# A nanobody against an FeS cluster biogenesis protein

Our target is a bacterial FeS cluster biogenesis domain-containing protein.

Target sequence: MNLFEITDEAKNQIEKLLKKNPGKYAVSLAVNGGGCAGFKYEWGFADTKESIAGGDHIEDWQTGRFVVDEVSMMYIAGTKIDFVEETFGSQFEISNPNSKASCGCGESFGV

Starting nanobody, numbered sequentially along the chain: EVQLVESGGGVVQPGGSLRLSCVASRIDNFDGPVAWYRQTPGNQRDWLATIMSDGATYYADSVKGRFTVSRDNAKNTVYLQMNSLRPEDTALYYCRDGTYFYWGQGTLVTVSS

Modelled complex:
Amino acid sequence: MNLFEITDEAKNQIEKLLKKNPGKYAVSLAVNGGGCAGFKYEWGFADTKESIAGGDHIEDWQTGRFVVDEVSMMYIAGTKIDFVEETFGSQFEISNPNSKASCGCGESFGV
Amino acid sequence: EVQLVESGGGVVQPGGSLRLSCVASRIDNFDGPVAWYRQTPGNQRDWLATIMSDGATYYADSVKGRFTVSRDNAKNTVYLQMNSLRPEDTALYYCRDGTYFYWGQGTLVTVSS
């Protein structure tokens, strides 16, 4: 059962990031309190399978892997994770279905 | 390379206190969530506490009220204050960065009479 939605576009971008970084096992997302909309999203990597703890959430679709630590899942549950390409750039976009938009400041993960 | 180093472990009697420290080797990536775990032989690491960059804290039920996590961003250090220690708290204690999933090597806490 998925606690959040992750779009095909976001999965494709995660796959590209892992291909460009072959020493990394998974793409990660962390959430801090604070920031301009009350949250700050930080994208990163887990280097190895062994770095993942039993309470962490992992999505593994064979060609890509995405991990979120146990506590950050409290903030990510119910969201939609997308990757958007626009005229002035491309970025991951995280939205809450109960909200029209998030600030998104500093949350994009560029390539 | 980023390395996390735990310290402050030792031998203490039941009811005693210890303060653990977690220090990062690189300054610019230690402002996200940091969590403390513990592990006994033959078991998976158990989550204990997490502190977010804005100071929000979360605790497992097993340690709530006895353990306090805090951070000093100027020193790139996260602390775990452990009070009212019990023999079942005997374990290897680890910190982990929740953005990049870096682990320390652990610091041993032994609670015994």

All structures here come from a model, and the effects on binding are computed from them, not measured.

## CDR1 and the target's Asn32

We begin with Gly32Ser, in the nanobody's CDR1, and predicted binding improves. The glycine only grazes the target's Asn32 and Glu42, and the serine only grazes Asn32, so direct contacts explain little. The nanobody's Met52 does gain a contact with the target's Val31. Perhaps replacing a flexible glycine steadies the neighboring loops. This design becomes the parent, the best so far, on which we make the next mutation.

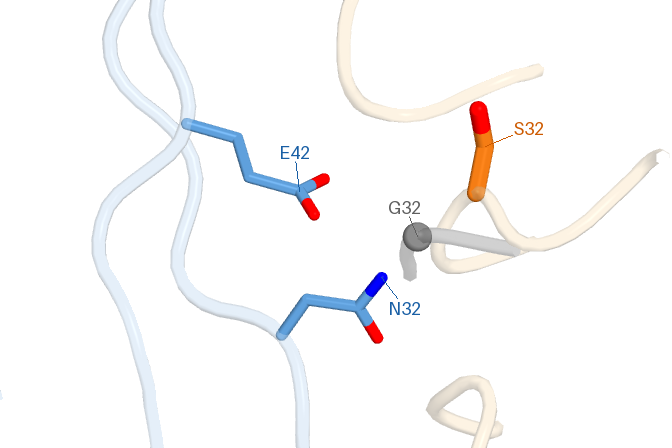
Gly32Ser beside the target's Asn32 and Glu42, with the old side chain in gray, the new one in orange and target residues in blue. Throughout, dashed lines are the polar contacts of just the one model drawn; the text counts only contacts that most of the models share.

## The CDR3 pocket and the surrounding loops

Round two is Phe101Pro, in CDR3, and predicted binding is sharply reduced. The parent's phenylalanine sits in a pocket formed by the target's Ser28, Ala46, Ser51 and Val67. With proline, the model cannot place the nanobody reliably. Proline probably fills too little of that space, and it also constrains the backbone. We keep the parent.

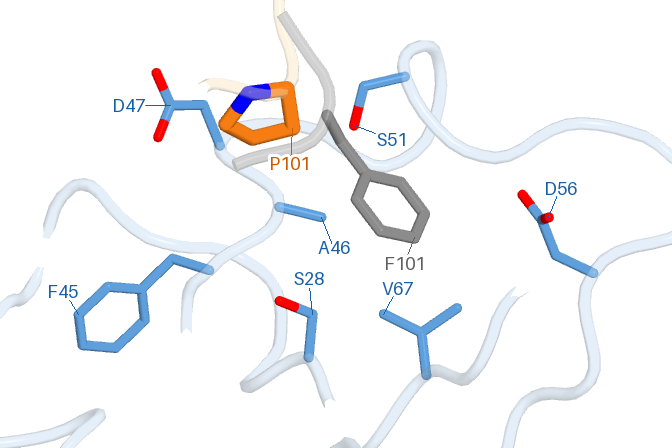
Phe101Pro laid onto the parent's pose, near the target's Ser28, Ala46, Ser51 and Val67.

Next comes Tyr58Asp, in CDR2, which greatly reduces predicted binding. The tyrosine lies against Val71, Met74 and Tyr75 on a target helix, and hydrogen-bonds to Tyr75. The aspartate turns up somewhere else, touching the target's Cys36 and Cys105 and hydrogen-bonding to Ser108 and the Cys36 backbone. The nanobody's Tyr37 also leaves the target's Ala53. A small charged group likely suits the greasy helix surface poorly, and the mutation is dropped.

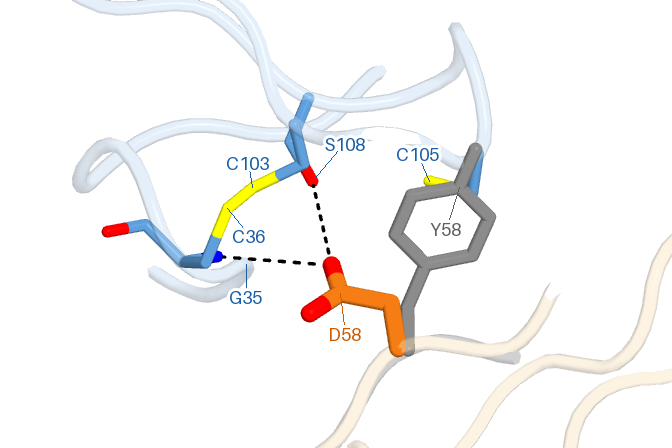
Tyr58Asp with the parent laid onto the new pose, near the target's Cys36, Cys105 and Ser108.

In round four we have Phe101Asn, and predicted binding is heavily reduced. No dependable model of the complex emerges. Asparagine lacks proline's backbone constraint, which suggests that losing the large ring from the pocket is damaging in itself. Phenylalanine stays.

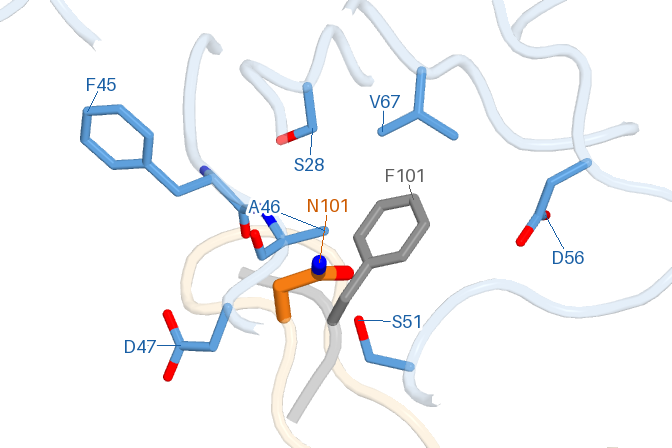
Phe101Asn overlaid on the parent's pose, with the target's Ser28, Ala46, Ser51 and Val67.

Round five pairs Ser53Leu+Phe101Ile, and predicted binding is greatly reduced. The parent's Ser53, in CDR2, hydrogen-bonds to the target's Asn32 and to the backbone of Gly33. Leucine has no hydroxyl to offer there, and isoleucine cannot reproduce a flat ring in the pocket. The variant's placement is uncertain, and either mutation could be responsible, so neither goes forward.

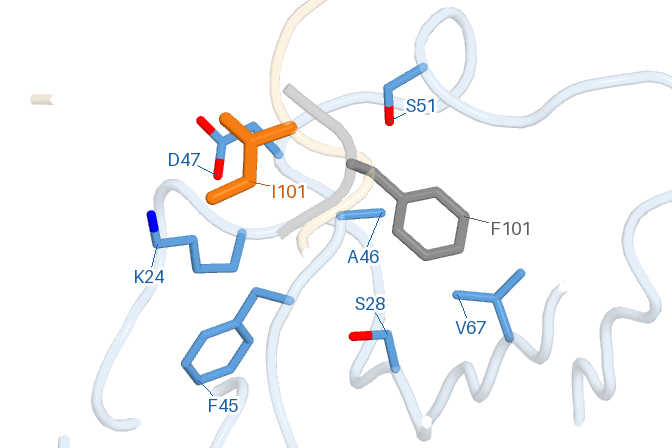
Phe101Ile set onto the parent's pose, among the target's Ser28, Ala46, Ser51 and Val67.

With Pro33Phe+Tyr102Pro, predicted binding is reduced by a wide margin. In the parent, CDR1's Pro33 rests against the target's Asn32, while CDR3's Tyr102 just brushes Asp47. The model finds no convincing arrangement for the variant. Removing one proline and adding another may reshape both loops, though we cannot separate the effects. The parent stands.

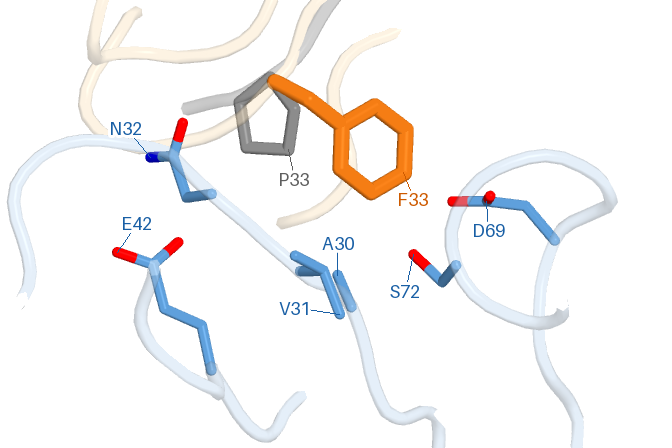
Pro33Phe superimposed on the parent's pose, near the target's Ala30, Val31 and Asn32.

Round seven, Phe101Tyr, improves predicted binding. The ring keeps its contacts with the target's Ser28, Ala46, Ser51 and Val67, and now touches Ile52 too. The tyrosine also hydrogen-bonds to the backbone of Asp69. It seems to fill the pocket as phenylalanine does while reaching a polar partner. This is our new parent.

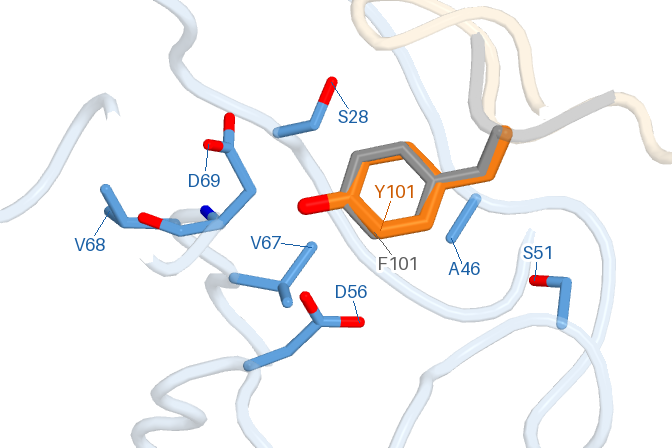
Phe101Tyr among the target's Ser28, Ala46, Ser51, Val67 and Asp69.

Then we try Thr50Asp+Tyr100Met, and predicted binding is severely reduced, with no trustworthy placement. The parent's Thr50, in CDR2, touches the target's Val71, and Tyr100, in CDR3, lies over Gly44. A charge against valine is plausibly costly, and methionine may cover a glycine's exposed backbone less well than a flat ring. The pair cannot tell us which matters more, and we discard it.

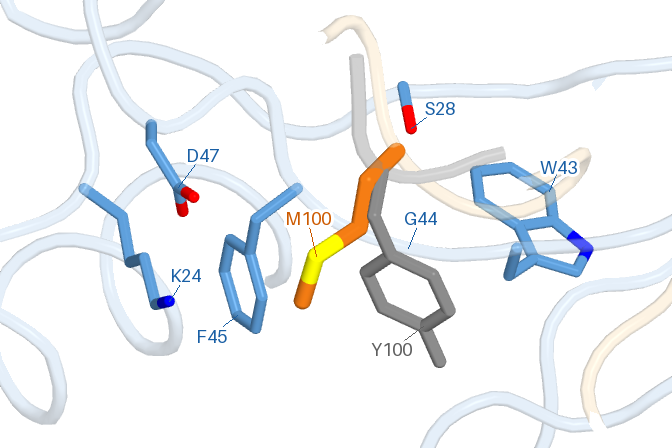
Tyr100Met near the target's Trp43, Gly44 and Phe45.

## CDR2, from Asn32 to the helix

Round nine, Ser53Ala+Asp54Met, reduces predicted binding. Alanine still touches the target's Asn32 but loses the serine's hydrogen bonds, while methionine meets Gly33 as aspartate did. Elsewhere, the nanobody's Thr99 loses its hydrogen bond to the target's Glu42, and the nanobody's Asp31 comes close to that same negative charge. New contacts with the target's Ala30 and Tyr75 apparently do not compensate. The missing hydroxyl is a suspect, but it is not tested alone. We retain the parent.

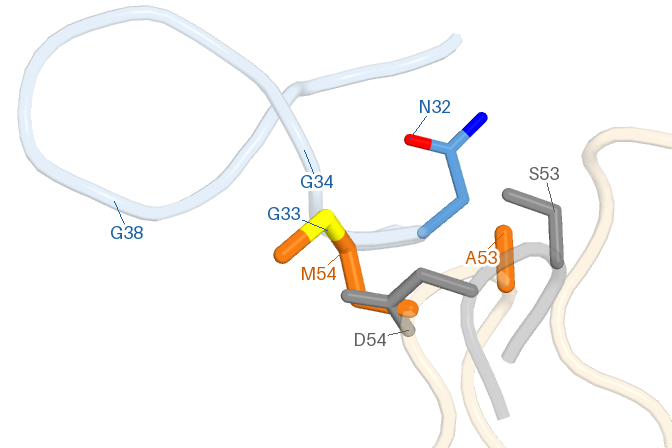
Ser53Ala+Asp54Met beside the target's Asn32, Gly33 and Gly34.

Tyr58Val leaves predicted binding essentially unchanged. This parent's tyrosine touches the target's Val71 and Tyr75, whereas valine touches Val71 and Met74 and gives up the hydrogen bond to Tyr75. The nanobody's Met52 shifts from the target's Val31 toward Gly33 and Tyr75, and its Thr50 loses touch with Val71. Set beside the aspartate result, this suggests that nonpolar contact with the helix matters more than the hydrogen bond. With no gain, tyrosine stays.

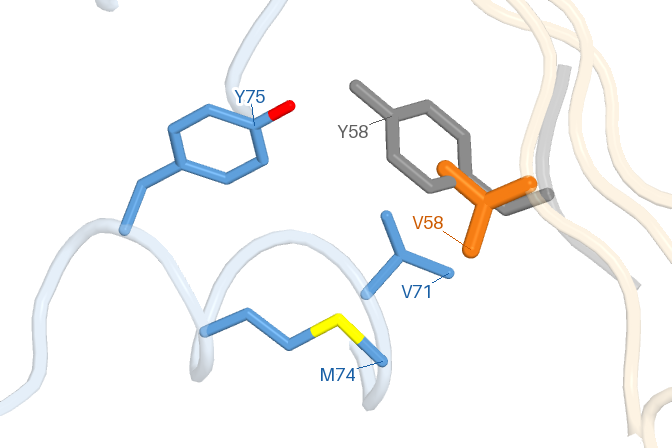
Tyr58Val facing the target's Val71, Met74 and Tyr75.

## CDR3 between Glu42 and Asp69

Round eleven brings Gly98Asn+Thr99Ile, and predicted binding is improved. The glycine hardly reaches the target's Ala30 and Asp69, whereas asparagine settles against Asp69. Isoleucine trades threonine's hydrogen bond to the target's Glu42 for close packing with that residue, and keeps the backbone hydrogen bonds to Ser28 and Phe45. A snugger fit may explain the gain, but the credit belongs to the pair. Both join the parent.

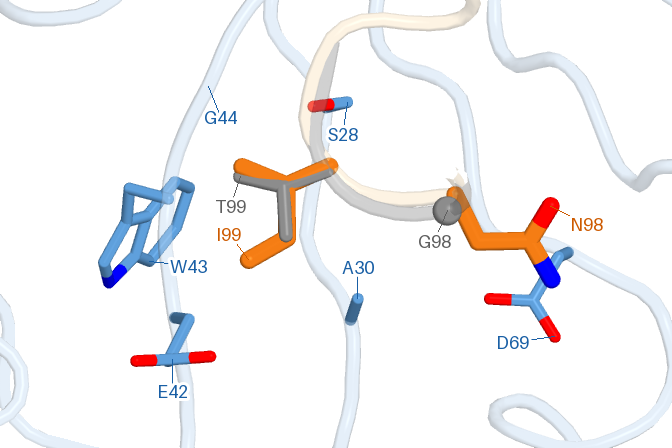
Gly98Asn+Thr99Ile near the target's Ser28, Ala30, Glu42 and Asp69.

Tyr58Arg+Asn98Phe follows, and predicted binding is strongly reduced. Arginine still touches the target's Val71 and Met74 but loses Tyr75, and phenylalanine takes over the contact with Asp69. The nanobody's Met52 picks up the target's Gly33 and Tyr75, while its Tyr100 lifts off Gly44. A charge on the helix or a ring against a carboxylate could each be the trouble. Neither is kept.

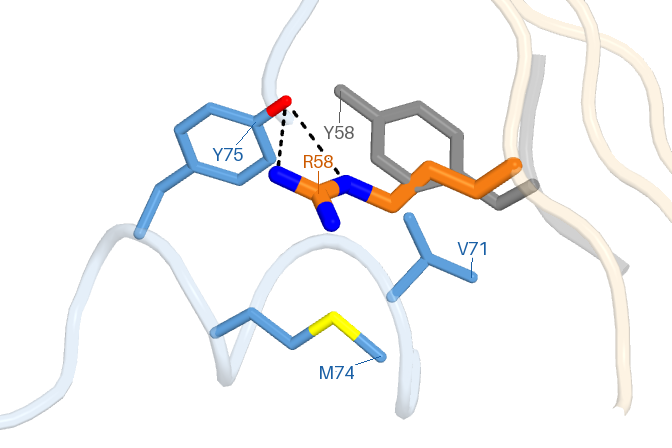
Tyr58Arg alongside the target's Val71, Met74 and Tyr75.

Round thirteen is Asn98Tyr alone, and it gives a large reduction in predicted binding. The tyrosine touches the target's Asp69 and extends to Val71, but the nanobody's Tyr101 loses its hydrogen bond to the Asp69 backbone. Notice that an added contact need not help. A bulky ring probably crowds this spot, which would fit the previous round too. We stay with asparagine.

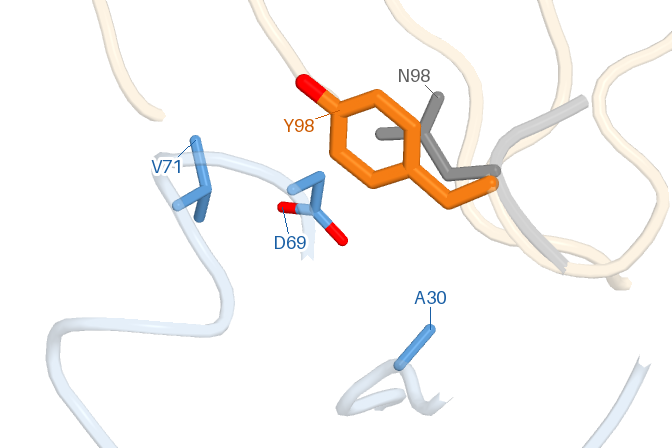
Asn98Tyr near the target's Ala30, Asp69 and Val71.

## The glycine-rich edge and the Ser51 region

With Asp54Glu, predicted binding holds about level. Either acid rests against the target's Gly33, and the nanobody's Met52 gains a contact with Tyr75. This edge of CDR2 appears to have room for a longer side chain without rewarding it, so aspartate remains.

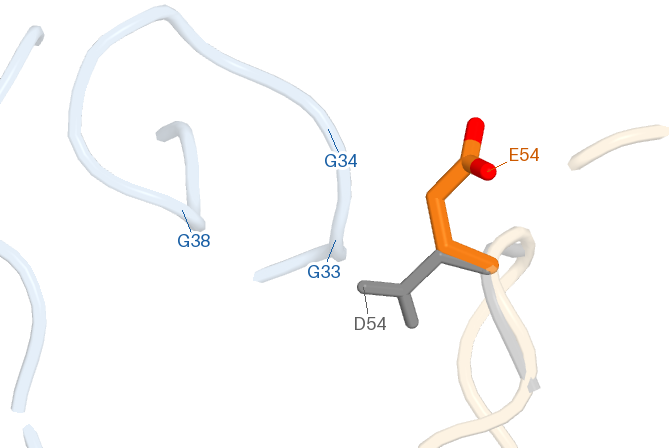
Asp54Glu next to the target's Gly33, Gly34 and Gly38.

Round fifteen, Tyr101Phe, makes no clear difference to predicted binding. Phenylalanine keeps all the pocket contacts, including the target's Ile52, and loses the hydrogen bond to the Asp69 backbone. That tempers our reading of round seven: in this parent the hydroxyl is dispensable, and the ring's fit looks more important. It also suggests that losing this bond does not by itself explain round thirteen. The parent keeps its tyrosine.

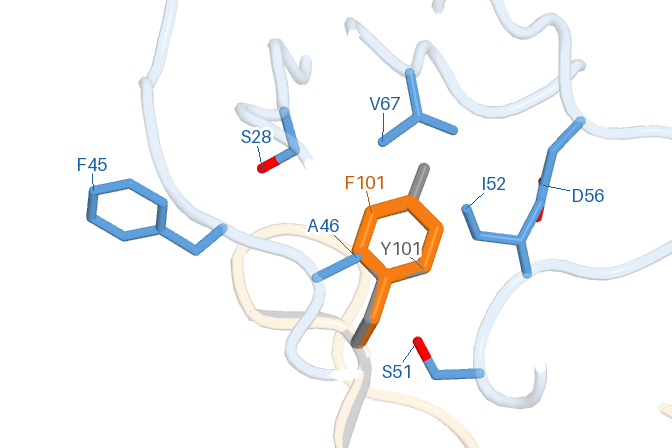
Tyr101Phe among the target's Ser28, Ala46, Ser51, Ile52 and Val67.

For Tyr58Ile+Tyr101Ile, predicted binding is reduced. On the target's helix, Ile58 reaches only Val71. In the pocket, Ile101 touches the target's Ser28, Ala46 and Ser51 but misses Ile52, Val67 and the bond to Asp69. The nanobody also loses Thr50's contact with Val71 and Arg96's hydrogen bond to Ser51. Since valine is tolerated at 58, an underfilled pocket is the likelier cause, though it is not isolated. We set the pair aside.

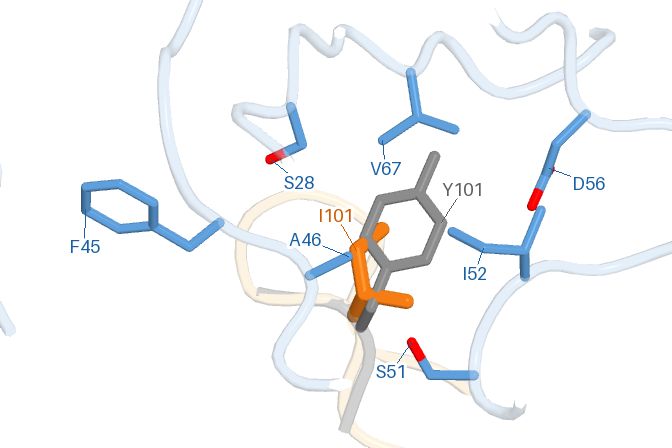
Tyr101Ile near the target's Ser28, Ala46, Ser51, Ile52 and Val67.

Arg96Leu, at the base of CDR3, reduces predicted binding drastically. The arginine forms a salt bridge with the target's Asp56 and hydrogen-bonds to the backbone of Ser51. Leucine can do neither, and the model no longer settles on a reliable complex. We infer that arginine is a polar anchor, and it stays.

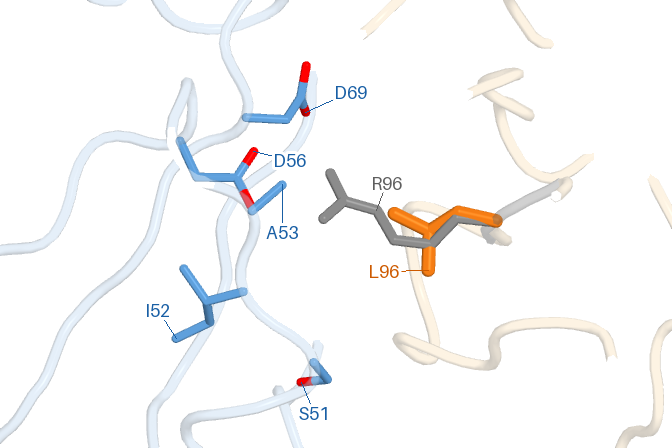
Arg96Leu placed on the parent's pose, near the target's Ser51, Ala53 and Asp56.

In round eighteen, Ile99Gln+Tyr100Asp leaves predicted binding much reduced and the placement uncertain. The parent's Ile99 lies against the target's Glu42 and makes backbone bonds to Ser28 and Phe45, while Tyr100 covers Gly44. Aspartate removes that ring and brings negative charge toward an already acidic surface, although glutamine may share the blame. The parent is retained.

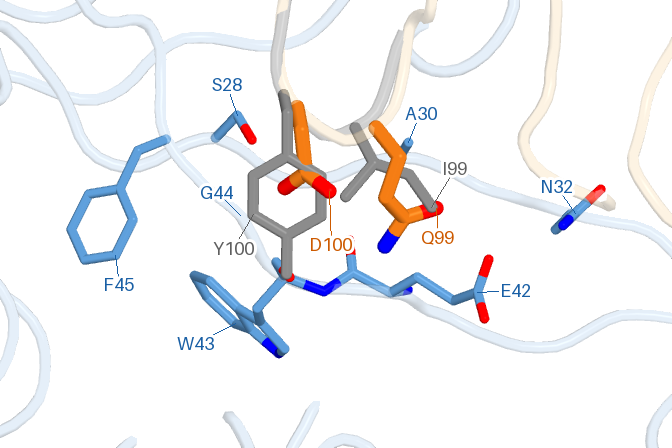
Ile99Gln+Tyr100Asp laid onto the parent's pose, near the target's Ser28, Glu42, Gly44 and Phe45.

## The whole interface

The best design carries Gly32Ser+Gly98Asn+Thr99Ile+Phe101Tyr. Its predicted binding is greatly improved over the start, and its interface is modelled with confidence.

Final sequence: EVQLVESGGGVVQPGGSLRLSCVASRIDNFDSPVAWYRQTPGNQRDWLATIMSDGATYYADSVKGRFTVSRDNAKNTVYLQMNSLRPEDTALYYCRDNIYYYWGQGTLVTVSS

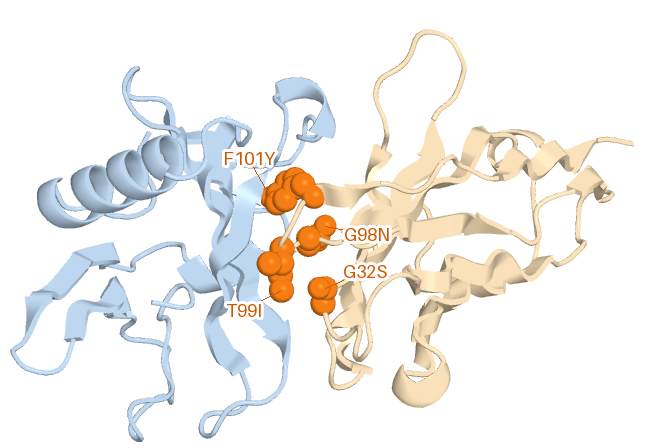
The final complex, with the target in pale blue, the nanobody in pale orange and the side chains that differ from the start as orange spheres.

So what does this target want? The predictions favor an aromatic ring at nanobody position 101, tyrosine or phenylalanine, filling the pocket around the target's Ser28, Ala46, Ser51, Ile52 and Val67. They favor arginine at 96, paired with the target's Asp56. Between them, Asn98 and Ile99 do well together, with the backbone of 99 bonded to the target's Ser28 and Phe45.

In CDR2, position 58 prefers nonpolar contact with the target's Val71 helix, from tyrosine or valine, while 54 accepts either acid. In CDR1, serine is favored over glycine at 32. The nanobody's Pro33, Thr50, Ser53 and Tyr100 look worth keeping, though each is changed only alongside another mutation.

The predictions argue against small or nonaromatic residues at 101, bulky rings at 98, charge facing the Val71 helix, and losing the salt bridge at 96.